The target is the CUB domain of human multiple epidermal growth factor-like domains protein 8: CKGQRQVLREAPGFVTDGAGNYSVNGNCEWLIEAPSPQHRILLDFLFLDTECTYDYLFVYDGDSPRGPLLASLSGSTRPPPIEASSGKMLLHLFSDANYNLLGFNASFRFS

The starting design is a 74-residue minibinder: RLPEDLSARERDALGFFMAFVYFELRDNGEERDRDEIYEDAIDAVEEQFGGISEELREFMRDYFREAYAEFASQ

Co-folded model of the target and the binder:
């Protein structure tokens, strides 16, 4: 998932970095798109586990880092639910180190 | 080379800076001026996280110069 954005349009659904091989400094992106900008997107984490110093999961309202930053997540504490109001939510897993960790698993729904 | 006494806010700010630089170089690096990209990234950090120490700003500048040089070498 080197800079390749995965687009998710069917809810309820799940988003995860999986147990896959992230063997290089990586940028993994998921864009959740609701059917219209009037929908809200609720993201609810099942777990978050980043053990690298500079591994972060950034969550943006919209499809770009220039939009509102809803969360900057790291560590192993499960965050509270996150809501986007633009009809789009961008998740970006940024890794500055090479680890084979799960990272996160979250469910999402439109409202 | 990373400042060891960063607060949680400062660590998040640095991570965000690095992620922002990644997006800008990937999407706009061939079209935008290097210095404009850097200033946008700094501005974005300050908007989201507030002011940053001079030590952290120096690290961010050095990081950006290396990232840009690597980008430009491709």
């Amino acid at each position: 998932c080197k800079g390749q954005r995965q687009v998710l349009r069917e809810a309820p659904g799940f988003v995860t970095d999986g147990a896959g091989n992230y063997s290089v400094n990586g940028n993994c992106e998921w864009l959740i798109e609701a059917p219209s900008p009037q929908h809200r997107i609720l993201l609810d984490f099942l777990f978050l586990d980043t053990e690298c110093t500079y591994d972060y999961l950034f969550v943006y309202d919209g499809d770009s880092p220039r939009g509102p930053l809803l969360a900057s997540l790291s560590g192993s504490t499960r965050p509270p639910p996150i809501e986007a109001s633009s009809g789009k939510m961008l998740l970006h897993l940024f890794s500055d180190a090479n680890y084979n960790l799960l990272g996160f698993n979250a469910s999402f729904r439109f409202s | 080379r990373l400042p060891e006494d960063l607060s949680a806010r400062e660590r998040d700010a640095l991570g965000f800076f690095m992620a922002f630089v990644y997006f800008e170089l990937r999407d706009n690096g061939e079209e935008r001026d290097r210095d404009e990209i850097y200033e946008d990234a700094i501005d974005a950090v300050e908007e989201q996280f507030g002011g940053i120490s001079e030590e952290l700003r120096e690290f961010m500048r050095d990081y950006f110069r290396e990232a840009y040089a690597e980008f430009a070498s491709q």

The site is a patch of target strands carrying the aromatic residues Y56, F58, Y60, H92 and F94, along with N27, E29 and S72. Nearby target loops add R5, Y54, P65, R66, L69 and D96. The binder lays helix 1 across the strands, while helix 2 meets target R66 and L69.

All structures and effects on binding here are computed rather than measured, with each outcome reflecting how a structure prediction model rates the interface. Each round makes one swap in the binder and is compared with the baseline, the best design so far.

## Round 1: E24->Y

E24->Y, in helix 1, is expected to hurt binding badly. The glutamate forms a salt bridge with target R66, whereas the tyrosine variant cannot be placed reliably. A bulky ring may fit poorly here, but there are no new contacts to confirm that. The baseline keeps E24.

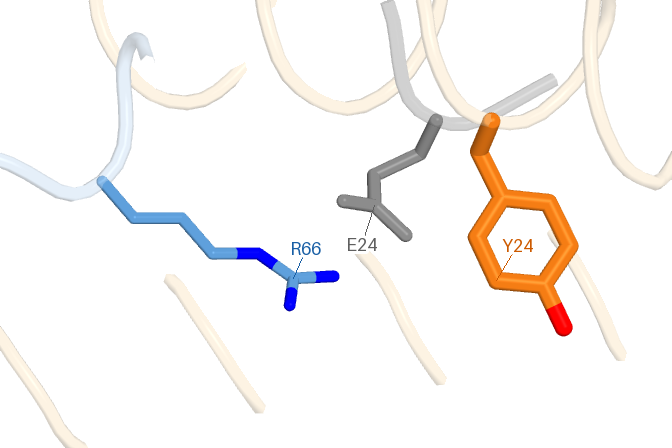
E24->Y beside target R66, with the old side chain gray, the new one orange and the target's residues blue. These views use one predicted model apiece and draw its polar contacts as dashes; the discussion ignores those that don't recur across predictions.

## Round 2: Y22->L

The helix 1 swap Y22->L is expected to hurt, and is dropped. The tyrosine rests against target N27; with leucine, the binding geometry becomes uncertain. A shorter, branched side chain may be unable to cover the surface that the ring reaches.

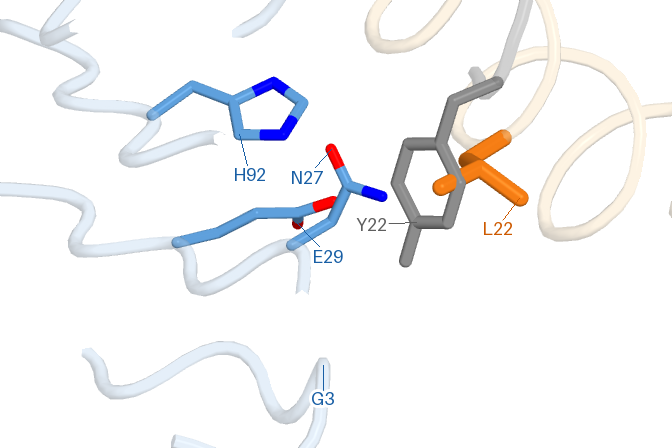
Y22->L with target G3, N27, E29 and H92.

## Round 3: F16->N

F16->N, also in helix 1, is expected to hurt severely. The phenylalanine sits against a hydrophobic cluster of target F58, Y60 and L69. The asparagine variant has no dependable placement, plausibly because a small polar amide cannot replace that packing. F16 stays.

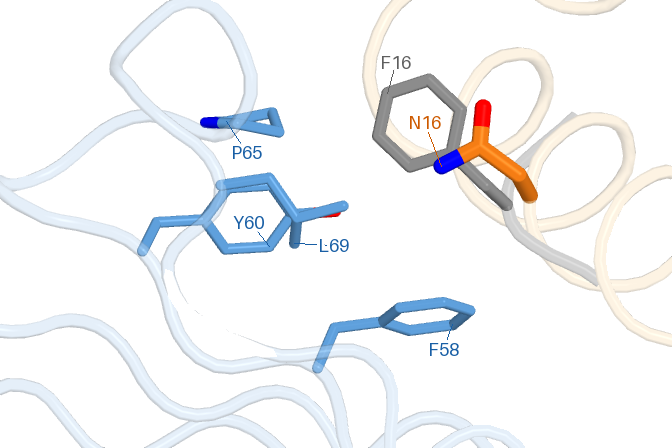
F16->N among target F58, Y60, P65 and L69.

## Round 4: R26->L

A large loss in binding is expected from R26->L in helix 1, so the baseline stands. The arginine pairs with target E29, though it also lies near the positive target R5. The leucine's position is unresolved, but the result suggests that the salt bridge outweighs the repulsion.

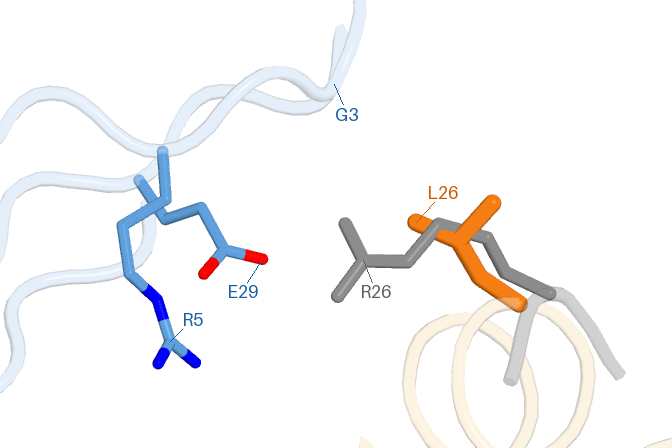
R26->L near target G3, R5 and E29.

## Round 5: E24->L

E24->L is expected to help, and it enters the baseline. The salt bridge to target R66 gives way to a glancing contact, and binder D12 loses its hydrogen bond to target S72. These contacts do not explain the gain. Leucine may suit the helix while avoiding the bulk of tyrosine.

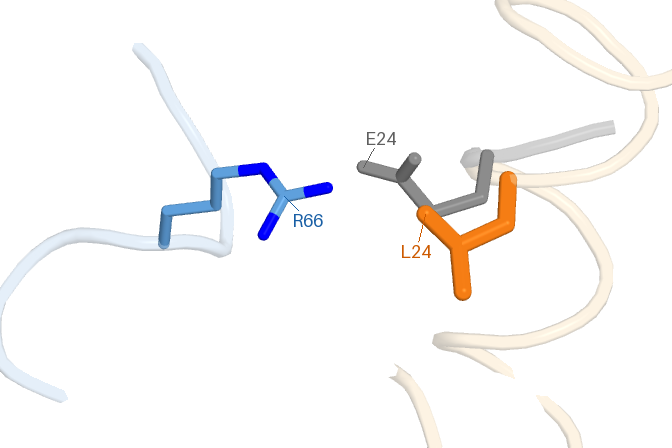
E24->L next to target R66.

## Round 6: A19->E

A19->E, in helix 1, is expected to hurt greatly and is not kept. In the baseline, the alanine's methyl group nestles against target F58 and F94. The glutamate variant yields no trustworthy arrangement, probably because it pushes a larger, charged group into a tight aromatic contact.

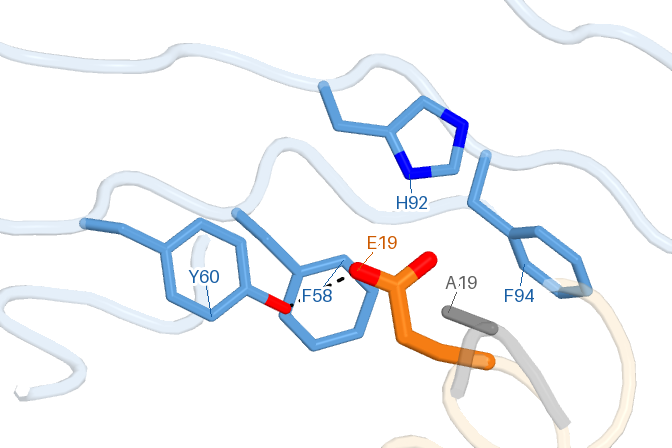
A19->E facing target F58, Y60, H92 and F94.

## Round 7: D12->A

The swap D12->A is expected to hurt, so D12 remains. At this helix 1 position, aspartate and alanine both only graze target Y56 and S72, leaving the loss unexplained. The aspartate's ability to accept hydrogen bonds, seen in the starting design, may still matter.

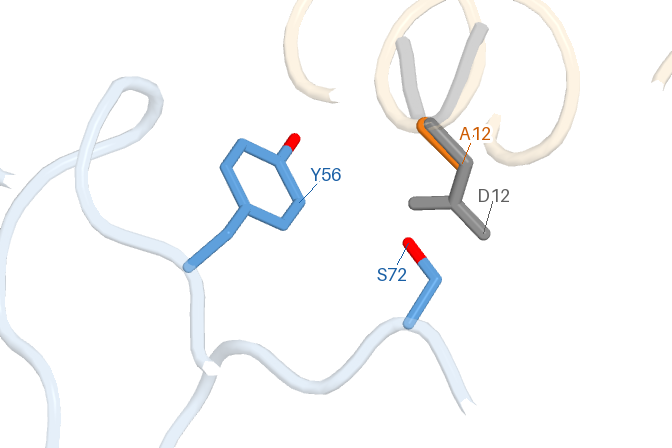
D12->A with target Y56 and S72.

## Round 8: Y22->F

Removing a hydroxyl through Y22->F is expected to hurt. The baseline tyrosine lies against target N27 and H92, but phenylalanine retains only N27, and binder L2 loses its packing against target Y54. The hydroxyl may help seat the ring among these polar neighbours. Y22 is retained.

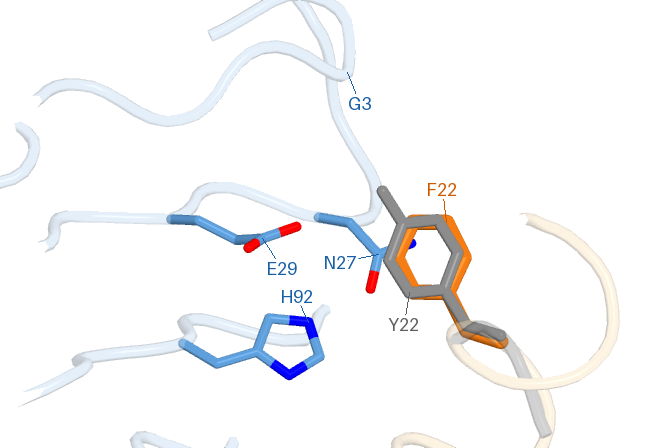
Y22->F alongside target G3, N27, E29 and H92.

## Round 9: G15->A

G15->A, in helix 1, is expected to help and is carried forward. Glycine scarcely reaches target Y56 and F58, while alanine settles against Y56. The added methyl probably fills a small gap and steadies the helix, enough to offset the loss of a backbone hydrogen bond between binder R11 and target Y56.

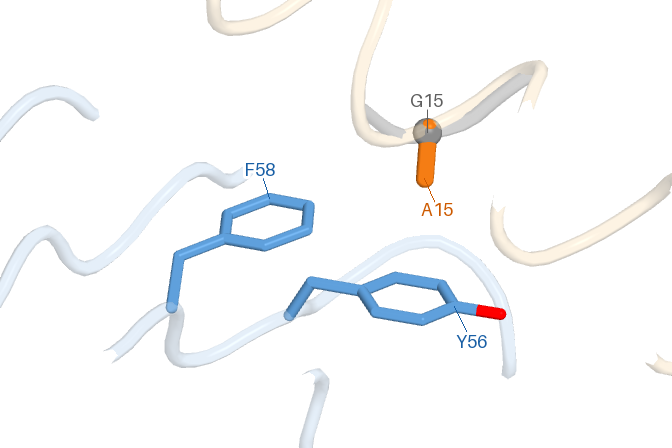
G15->A beside target Y56 and F58.

## Round 10: Q48->N

No real change in binding is expected from Q48->N in helix 2, and the baseline keeps Q48. Either amide side chain leans on target L69. Elsewhere, binder L14 gains packing against target Y54 while binder F20 loses it against target R66, changes that may cancel.

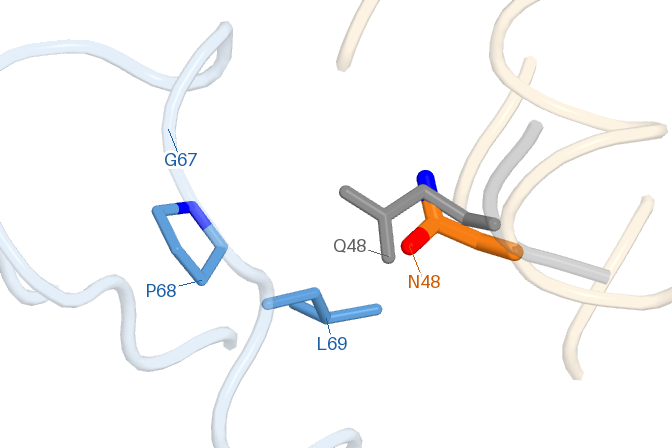
Q48->N near target G67, P68 and L69.

## Round 11: L24->E

The reversal L24->E, now with A15 present, is expected to make little difference, so L24 stays. Glutamate restores the salt bridge to target R66, which leucine only brushes. Binder D12 gains a backbone hydrogen bond to target Y56 and binder F23 reaches target L90, but binder A19 loses its packing with target F94. Leucine's earlier advantage seems to depend on the surrounding sequence.

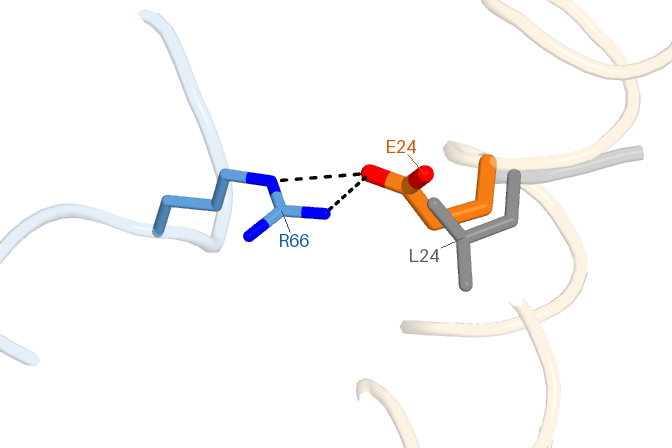
L24->E next to target R66.

## Round 12: R26->A

R26->A is expected to hurt and is set aside. Alanine makes no consistent contact with the target, giving up both the salt bridge to target E29 and the proximity to target R5. As with leucine, relief from the like charge apparently does not pay for the lost pairing.

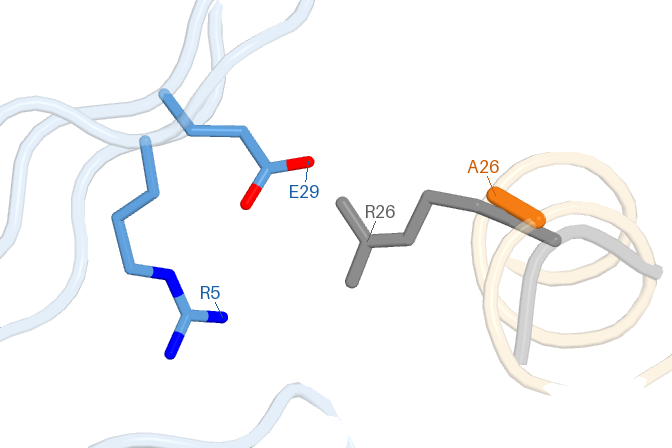
R26->A with target R5 and E29.

## Round 13: F16->Y

Adding a hydroxyl through F16->Y is expected to hurt. The ring still meets target F58 and L69 but no longer sits against target Y60. Together with the asparagine result, this suggests that the cluster prefers a wholly nonpolar partner. The baseline keeps F16.

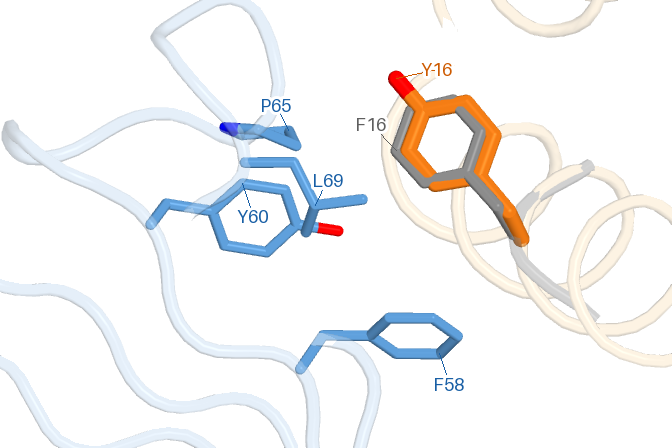
F16->Y among target F58, Y60, P65 and L69.

## Round 14: M18->K

The helix 1 swap M18->K is expected to help, giving a new baseline. Methionine lies against target F94; lysine preserves that contact and adds a salt bridge to target D96. Its hydrocarbon stem and charged tip seem well matched to an aromatic ring with an acid beside it.

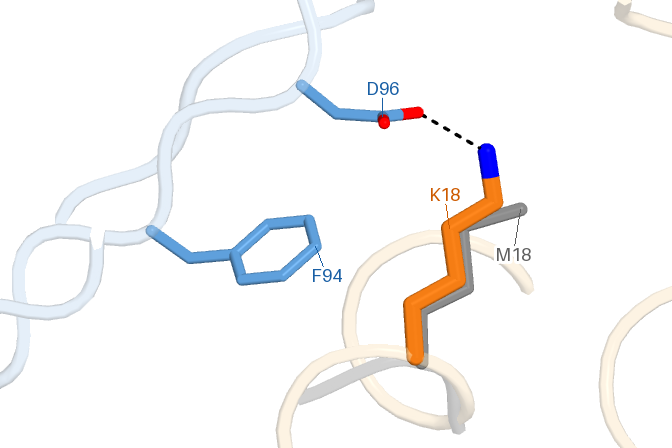
M18->K beside target F94 and D96.

## Round 15: Y22->P

Y22->P is expected to hurt sharply and is discarded. In this baseline, the tyrosine contacts target N27 and H92 and hydrogen bonds to target E29, whereas proline merely skims N27. Binder D40 also loses its salt bridge to target R66, and binder R26 moves away from target R5. Proline lacks a backbone NH and likely distorts helix 1, which could explain the wider changes.

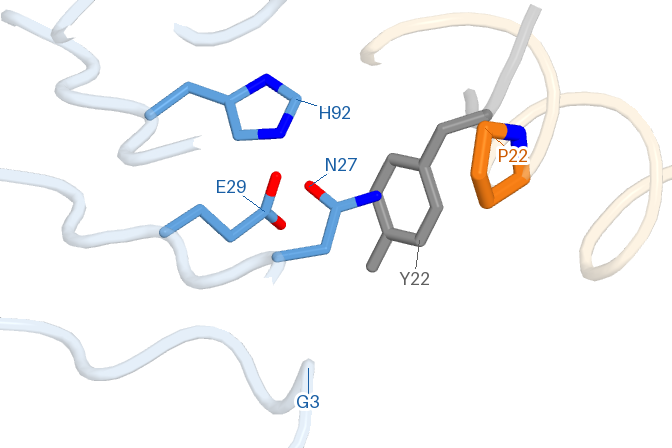
Y22->P with target G3, N27, E29 and H92.

## Round 16: Q48->N

Repeated with K18 in place, Q48->N is expected to leave binding about the same. Contact with target L69 survives the shortening, and binder F20 again loses its packing against target R66. The position appears to tolerate either length, and Q48 stays.

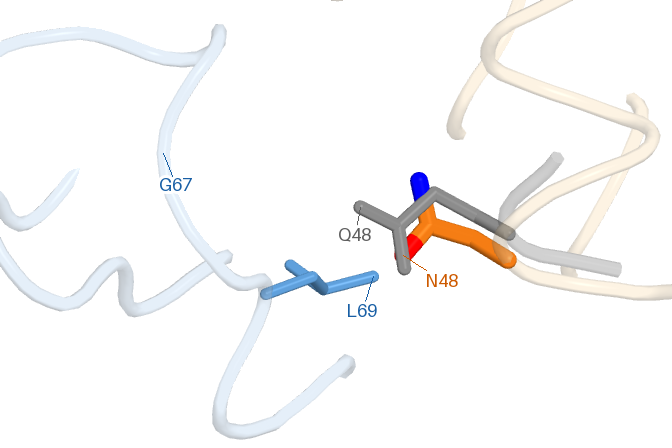
Q48->N near target G67 and L69.

## Round 17: D40->Y

In helix 2, D40->Y is expected to hurt, so the aspartate is retained. Its salt bridge with target R66 becomes a packing contact, and binder N28 gains a hydrogen bond to the same arginine. These neutral interactions seem to be worth less than the charge pair.

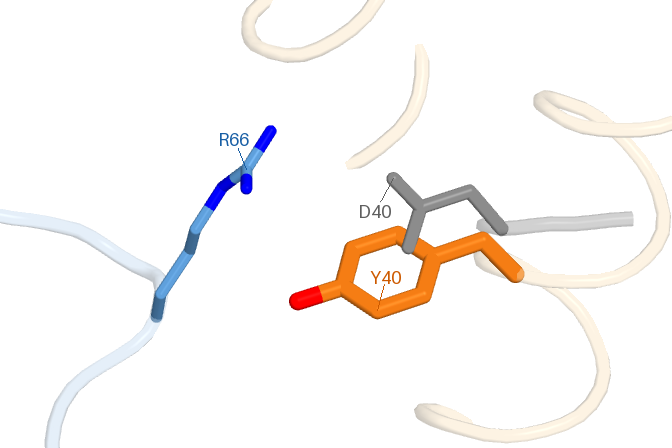
D40->Y next to target R66.

## Round 18: F23->I

F23->I, in helix 1, is expected to hurt and is not adopted. Phenylalanine spans target E29, P65 and H92, while isoleucine misses E29. Binder Y22 also loses its hydrogen bond to target E29 and its packing with target H92, although binder K18 gains packing against target D96. The broad ring may both cover the site and support Y22.

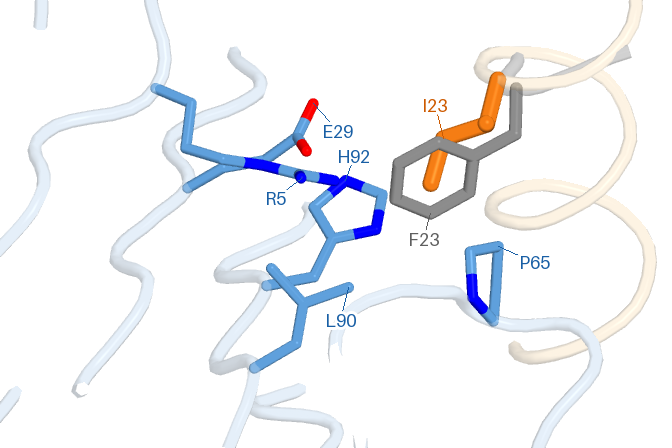
F23->I among target R5, E29, P65, L90 and H92.

## What the target wants

The best design overall carries G15->A, M18->K and E24->L: RLPEDLSARERDALAFFKAFVYFLLRDNGEERDRDEIYEDAIDAVEEQFGGISEELREFMRDYFREAYAEFASQ

It is predicted to bind far better than the starting design, and its interface is modelled with confidence.

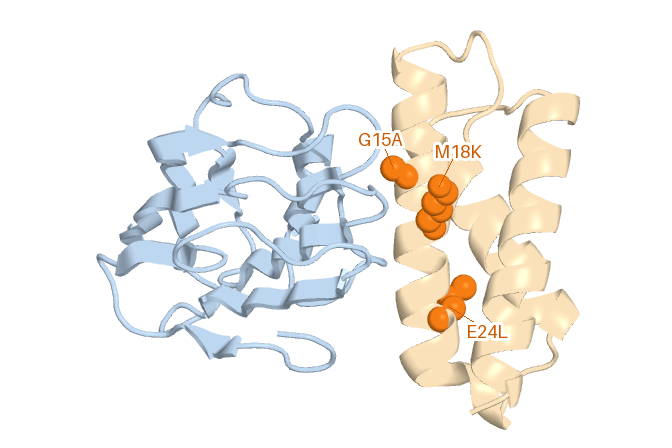
The final complex, with the target pale blue, the binder pale orange and the side chains that differ from the start as orange spheres.

The predictions favor a binder helix with a closely fitted nonpolar face. Phenylalanine suits binder position 16, against target F58, Y60 and L69, and position 23, against target E29, P65 and H92. Alanine suits the close approaches at position 15, over target Y56, and position 19, over target F58 and F94.

Around that core, they favor polar partners: binder K18 for target D96, binder Y22 and R26 for target E29, and binder D40 for target R66. Aspartate is also preferred to alanine at position 12, where it hydrogen bonds to target Y56 in the final model. There is some freedom at position 48, which takes glutamine or asparagine, and at position 24, where leucine and glutamate perform alike once A15 is present.

The predictions argue against polar groups at binder position 16, glutamate at 19, isoleucine at 23, tyrosine at 24 and removal of the charge at 26 or 40. Every tested replacement of binder Y22 is expected to hurt, proline most of all.